# Tuning a minibinder against a SUKH-4 immunity protein

The target is the SUKH-4 immunity protein of a Kineosporia toxin-antitoxin system: MEELRFGITLDDRPARVQEMGGRDFTVLGAVSSYQEIGIDAEGRLFLLDPTPSTPSLLNTTMDTFRGFLKAFDEFYAGEPAAEGEEPLVPRRKRLRLLKKQLTAVDEAAIAKDLYWCVIVEQIEDAIL

The starting design is a 63-residue minibinder: SKEEYKREMKIKLEDSFVYNEELNRERAVIRQEFSDEEFDEKVEEFKKKLKIKIKAKIAERIS

Folding the sequences together gives this model.
Amino acid sequence: MEELRFGITLDDRPARVQEMGGRDFTVLGAVSSYQEIGIDAEGRLFLLDPTPSTPSLLNTTMDTFRGFLKAFDEFYAGEPAAEGEEPLVPRRKRLRLLKKQLTAVDEAAIAKDLYWCVIVEQIEDAIL
Amino acid sequence: SKEEYKREMKIKLEDSFVYNEELNRERAVIRQEFSDEEFDEKVEEFKKKLKIKIKAKIAERIS
Repeated sequence: MEELRFGITLDDRPARVQEMGGRDFTVLGAVSSYQEIGIDAEGRLFLLDPTPSTPSLLNTTMDTFRGFLKAFDEFYAGEPAAEGEEPLVPRRKRLRLLKKQLTAVDEAAIAKDLYWCVIVEQIEDAIL
Repeated sequence: SKEEYKREMKIKLEDSFVYNEELNRERAVIRQEFSDEEFDEKVEEFKKKLKIKIKAKIAERIS
């Protein structure tokens, strides 16, 4: 099991197939205890939620999913390592760069109300 | 200190999970209970309440 940022996990040997919304997904991992990550026959990544049983887009490809994680790693690399430290580049500037990077990598994945849009909102609101 | 910062980030991540789960579930409820025209407004109303709740919870757990 690979552990990634935000508590996301990917299975080492994905094999389970889950049907949802009339479509088949190979289950790759999870973003939480309730939402699994599935990949369809076209290579698109979706969140599989048991309630409602409707898949929602995570990323348009595995490569863009990895690209998102890299963009977040770069954002967090600029955060102060200790309380009271000043960042080299202001957080507000790094957040603007992050949004621009996400849009360039996979604009469809940051549509309103999707998982990554909510993550960015939490970063903006200092929840994350 | 580094230990304090790491503890605070762990708490934020845990409560971010709660935020995401509660928001996802409430969207499903709102979609069933309200029209398509009302959906966005009801979701935004819930987000405002949820943000206040979660930020207060984080602040209490850090202190």

The site centres on a helical stretch of the target carrying Y115, V118, I119, E121, Q122 and D125. The loop before it holds charged K112 and D113, and the tail after it holds nonpolar A126, I127 and L128. Target F6, S32, Y34 and P52 add further surface.

All structures and binding effects here come from computation, not from measurements at the bench. Each round makes one or two swaps in the baseline, the best binder so far. The starting design has no reliably predicted position on the target.

1. Q: Is the L13I, K51V variant worth pursuing? A: Yes, it is predicted to bind better. The binder now settles into a pose, with I13 on its first helix against target F6 and V51 on its second against target D125. Compact, branched side chains may fit these spots, though neither swap can be credited alone. Both enter the baseline.

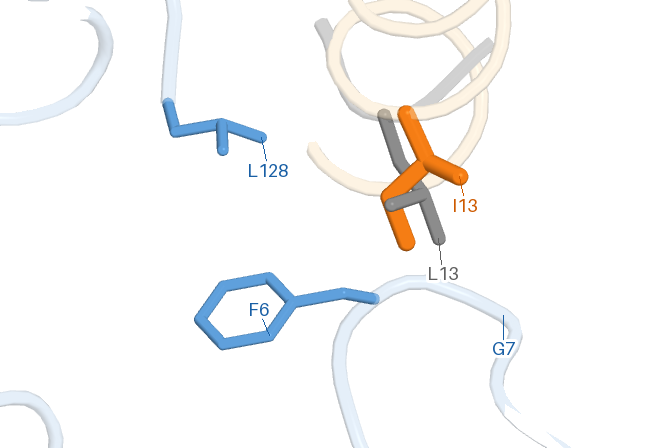
L13I near target F6, G7 and L128, with the old side chain gray, the new one orange and target residues blue. Each close-up shows one of several predicted models, with close polar atoms joined by dashes; a bond that most other predictions lack is treated as absent in the text.

2. Q: Do K12Y and K55R strengthen or weaken the complex? A: They weaken it greatly in the prediction. In the baseline, binder K12 on helix 1 rests against target I127 and L128, while K55 on helix 2 touches target D125 and hydrogen-bonds to its backbone. The variant has no dependable pose. Either bulkier replacement could disturb the fit around the target's tail, and both are dropped.

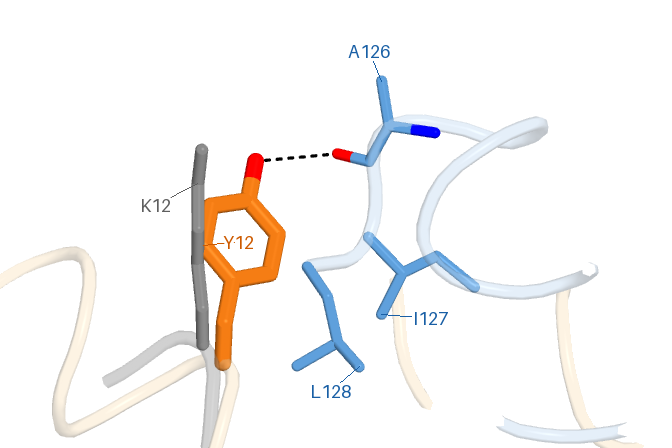
K12Y beside target A126, I127 and L128.

3. Q: Is Y19N a gain, a loss or neutral for binding? A: A large predicted loss. Binder Y19, on helix 1, lies across target V118, Q122 and I127. With asparagine there, the binder cannot be placed reliably. A small polar amide probably cannot replace a ring that spans the target's helix and tail, so Y19 stays.

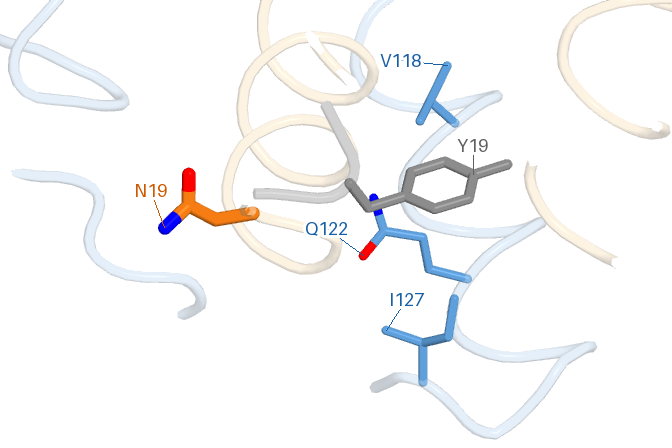
Y19N overlaid on the baseline pose, with target V118, Q122 and I127.

4. Q: Does F46V bind less well than the baseline? A: Yes, it is expected to bind far less well. Binder F46, on helix 2, makes no lasting contact with the target, yet the valine variant loses its defined pose. Interface contacts do not explain this. The ring may support the binder's own fold, and it is retained.

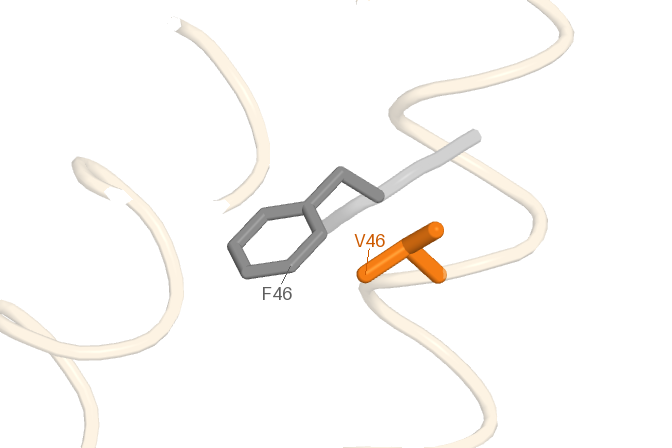
F46V, with no target residue near enough to draw.

5. Q: Is F17A worth pursuing for binding? A: Yes, predicted binding is far better. Binder F17, on helix 1, only grazes target F6, G7, V31 and S32, and alanine just brushes S32. No new contact accounts for the gain. Perhaps the poorly seated ring keeps the rest of the helix from settling. A17 joins the baseline.

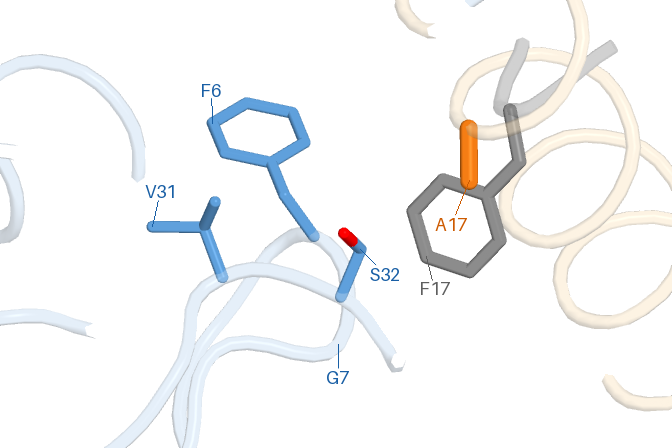
F17A near target F6, G7, V31 and S32.

6. Q: Does K47R strengthen or weaken the complex? A: It weakens the modelled complex. Binder K47, on helix 2, forms a salt bridge with target E121, whereas arginine pairs with target D125. The charge is the same but the partner changes, which suggests that lysine's reach suits this acidic patch better. K47 stays.

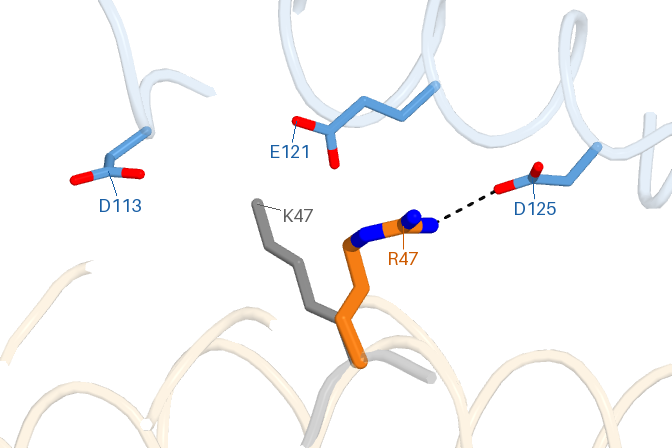
K47R with target D113, E121 and D125.

7. Q: Are L23W and K55H together a gain, a loss or neutral? A: A large computed loss. Binder L23, on helix 1, sits against target V118, while K55 bonds to the backbone of target D125 and now touches I127. The variant finds no clear pose. Tryptophan may be too bulky, or histidine too short to reach the backbone. Neither is kept.

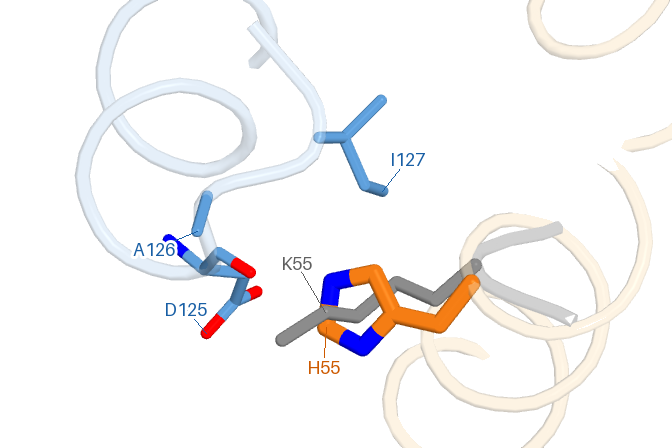
K55H overlaid on the baseline pose, with target D125, A126 and I127.

8. Q: Does the N20T, V51E variant bind less well than the baseline? A: Yes, far less well by prediction. Binder N20, on helix 1, hydrogen-bonds to target Q122, and V51 leans on target D125. After the swaps, the binder's placement is uncertain. Threonine might miss the hydrogen bond, and glutamate might be repelled by D125. The baseline stands.

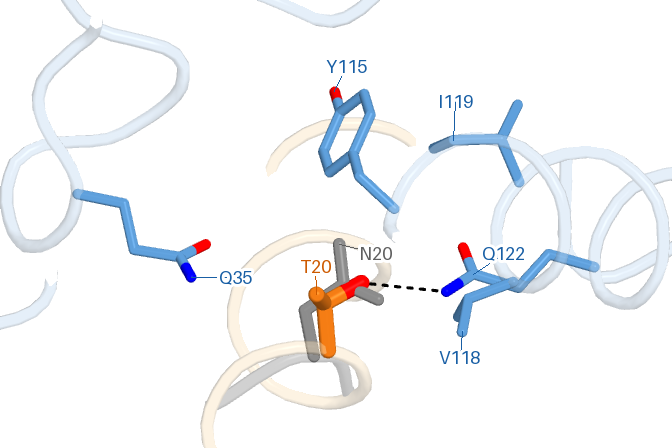
N20T among target Q35, Y115, V118, I119 and Q122.

9. Q: Is K55Y worth pursuing? A: No, its modelled binding is far worse. Binder K55 reaches the backbone of target D125 and lies along I127, while tyrosine leaves no convincing pose. This swap isolates position 55 and agrees with rounds 2 and 7. A slim, flexible chain ending in an amine seems to fit best, so lysine remains.

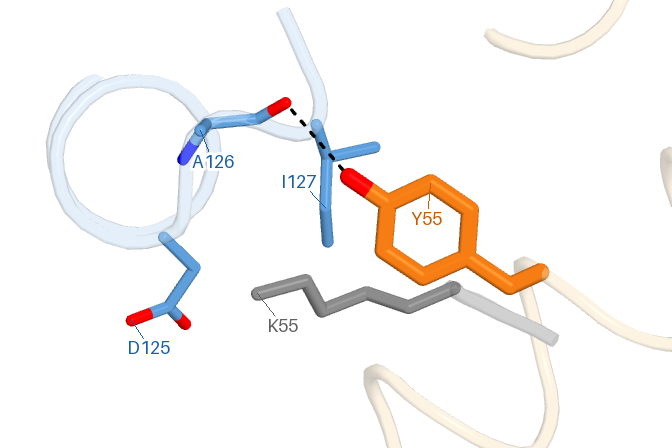
K55Y beside target D125, A126 and I127.

10. Q: Do K12A and E26R strengthen or weaken the complex? A: They are predicted to weaken it sharply. Binder K12 now only skims target I127 and L128, as does alanine. Position 26, also on helix 1, has no persistent target contact in either form, and binder D40 even gains a contact with target K112. These changes do not explain the drop. Both swaps are discarded.

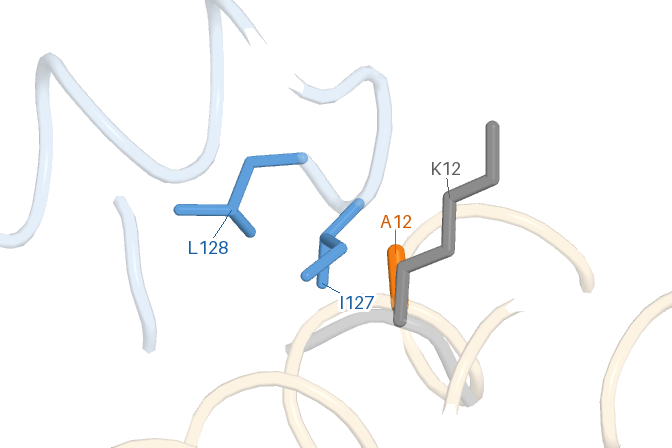
K12A near target I127 and L128.

11. Q: How does K12R rate: gain, loss or neutral? A: A predicted gain. Where the binder's lysine skims the target's tail, arginine hydrogen-bonds to the backbone of A126 and I127 and rests against I127. Its long reach and broad guanidinium group probably suit the backbone oxygens that a loop leaves exposed. R12 is carried forward.

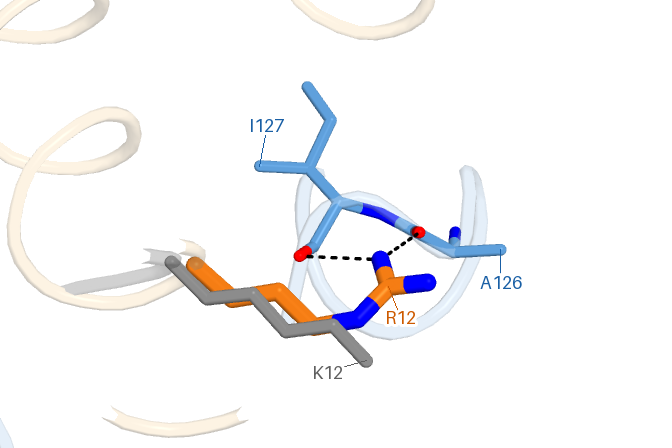
K12R with target A126 and I127.

12. Q: Does the D15E, R27M variant bind less well than the baseline? A: No, it is computed to bind better. Both positions lie on helix 1, and 15 has no stable target contact either way. Binder R27 hydrogen-bonds to the backbone of target D113, whereas methionine nestles against that residue. Binder E44 gains a salt bridge with target K112, though it also nears the like charges of D113 and E121. Removing a positive charge may help the binder settle by this loop, but the swaps are not tested separately. Both are kept.

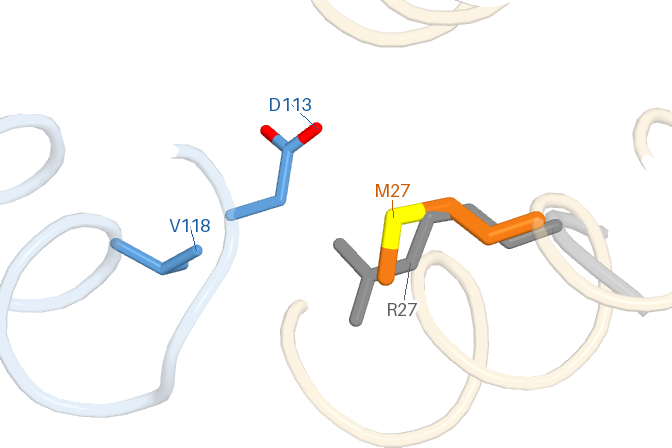
R27M near target D113 and V118.

13. Q: Is the I13L, N20D variant worth pursuing? A: No, predicted binding is far worse. Leucine still touches target F6, and aspartate still hydrogen-bonds to target Q122. Nearby, however, binder Y19 loses its packing against target V118 and Q122, and binder E21 leaves target Y34. A changed shape at 13 or a new charge at 20 may shift the helix. I13 and N20 stay.

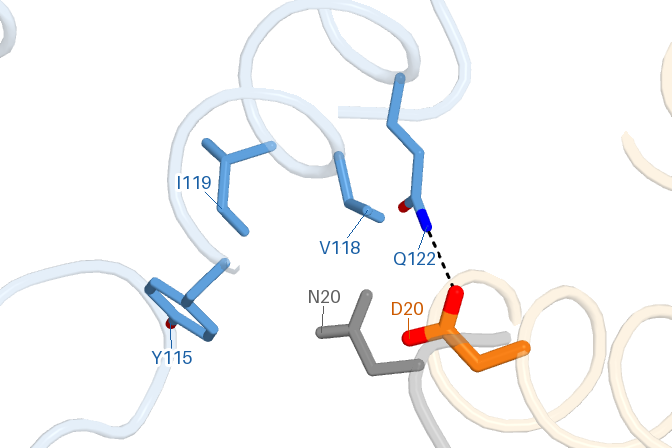
N20D among target Y115, V118, I119 and Q122.

14. Q: Do R12V and Y19Q strengthen or weaken the complex? A: They weaken the predicted complex severely, leaving no trustworthy pose. Valine cannot make binder R12's side-chain hydrogen bonds to target A126 and I127. Glutamine lacks the ring that Y19 lays over target V118, Q122 and I127. Earlier single swaps suggest that both changes could hurt, and neither is adopted.

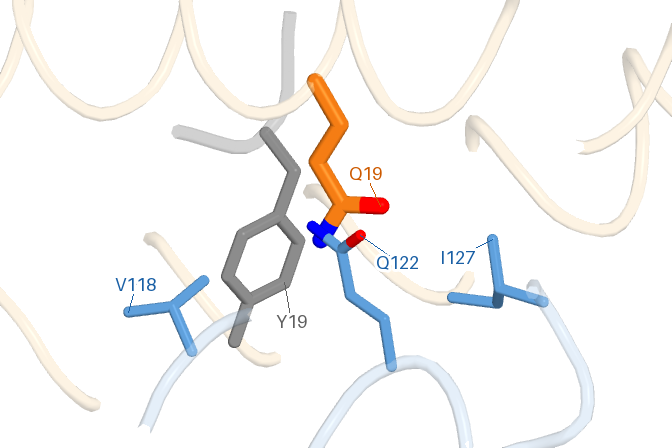
Y19Q with target V118, Q122 and I127.

15. Q: Is E21W a gain, a loss or neutral? A: About neutral for predicted binding. On helix 1, glutamate and tryptophan both lie against target Y34, and binder A17 also meets Y34 in the variant. The big ring brings no clear benefit, suggesting that this contact depends little on side-chain chemistry. The baseline keeps E21.

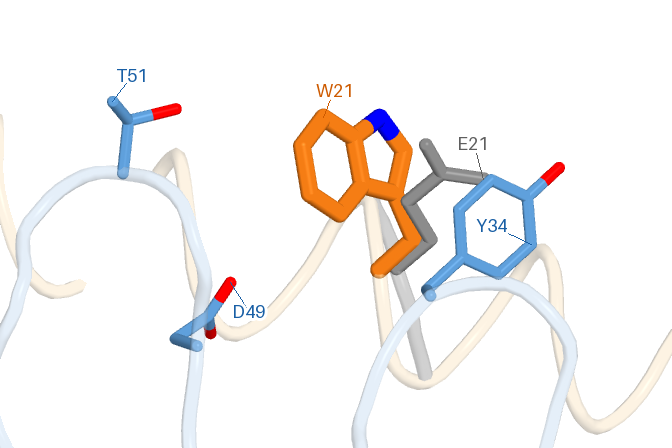
E21W near target Y34, D49 and T51.

16. Q: Does the S16Y, N20F variant bind less well than the baseline? A: Yes, far less well in the computation. On helix 1, binder S16 and N20 both hydrogen-bond to target Q122, and S16 touches L128. Y16 instead bonds to the backbone of target Y115 and contacts Y115, V118, I119, Q122 and L128, while F20 meets target Q35, L47, Y115 and V118. Binder Y19 gains a hydrogen bond to Q122 but loses target I127, which binder R12 and V51 now touch. The rings may disrupt a polar arrangement worth more than their added packing. Both are dropped.

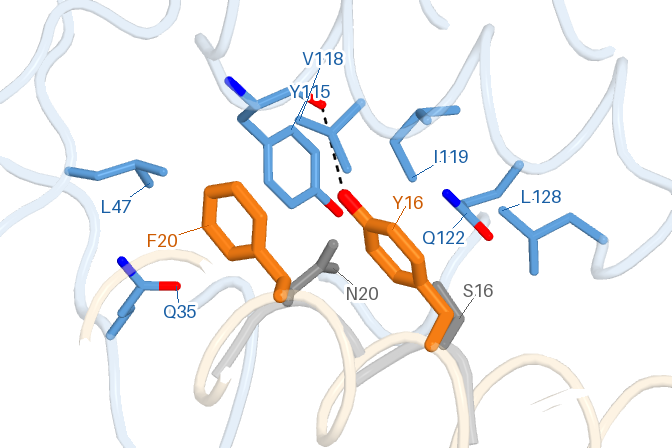
S16Y and N20F among target Q35, L47, Y115, V118, I119, Q122 and L128.

17. Q: Is the L23G, K47Y variant worth pursuing? A: No, it is expected to bind far worse. Binder L23 covers target V118, and K47 now forms salt bridges with target D113 and E121, despite the positive K112 nearby. The variant has no settled pose. Glycine removes packing and can loosen a helix, while tyrosine removes the charge, so either could be responsible. The baseline is unchanged.

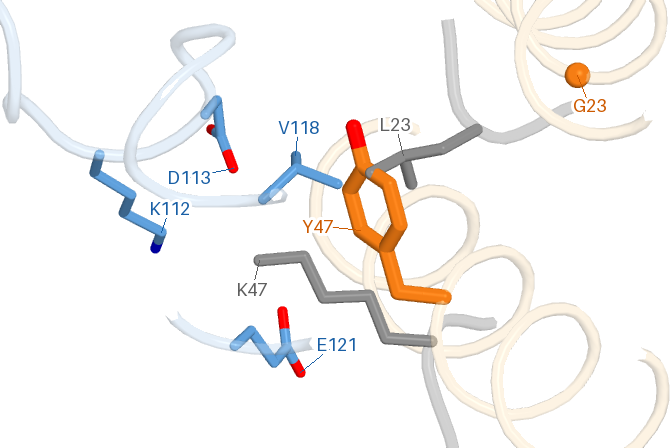
K47Y and L23G with target K112, D113, V118 and E121.

18. Q: Do E21R and E26R strengthen or weaken the complex? A: Neither, as predicted binding is about the same. Binder R21 touches target Y34 as glutamate does, binder A17 picks up Y34 too, and position 26 still has no regular partner. Position 21 again looks tolerant. The result also hints that K12A drives the loss in round 10, although the baseline differs. Neither swap is kept.

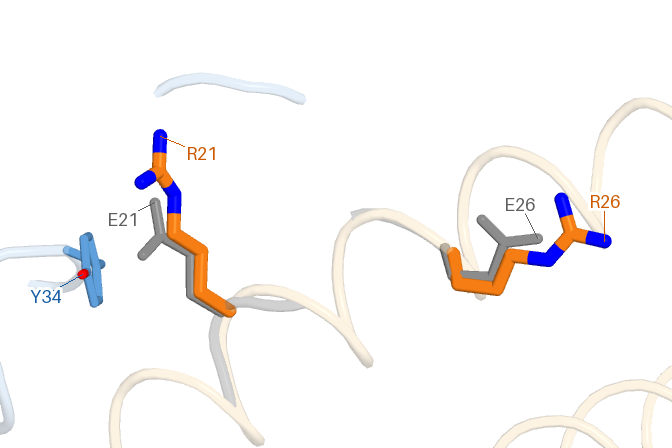
E21R and E26R, shown with target Y34.

The best design is the one from round 12, carrying K12R, L13I, D15E, F17A, R27M and K51V. It has a confidently modelled interface and is predicted to bind far better than the start.

Its sequence is: SKEEYKREMKIRIEESAVYNEELNREMAVIRQEFSDEEFDEKVEEFKKKLVIKIKAKIAERIS

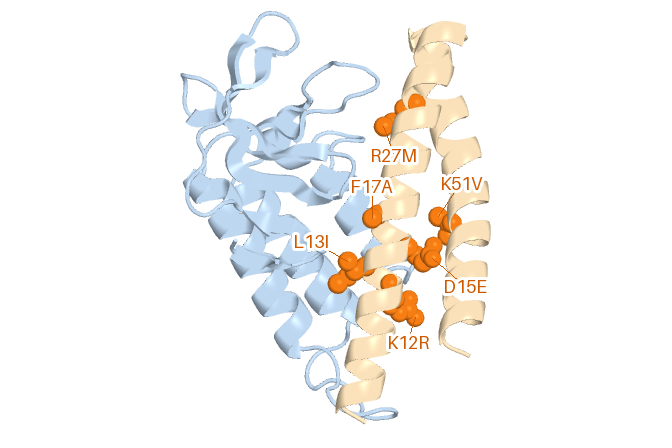
The whole final complex, with the target pale blue, the binder pale orange and side chains that differ from the start as orange spheres.

So what does this target want? Along binder helix 1, the predictions favor an aromatic Y19 across target V118, Q122 and I127, with small, neutral S16 and N20 hydrogen-bonding to Q122. They favor arginine at 12 for the backbone of the target's tail, and alanine over phenylalanine at 17. Nonpolar I13, L23 and M27 meet target F6, V118 and D113 respectively, though the evidence for each comes from paired swaps.

On binder helix 2, they favor lysine at 47 for target D113 and E121, and lysine at 55 for the backbone of D125. Binder V51 rests on D125, I54 and I58 cover target I127, and E44 pairs with target K112. Binder F46 appears worth keeping even without a target contact.

The predictions argue against small polar replacements for Y19, rings at both 16 and 20, and assuming that arginine can stand in for lysine. Acids at 20 or 51 are also suspect, though neither is tested alone. Position 21 accepts very different side chains with little change in predicted binding.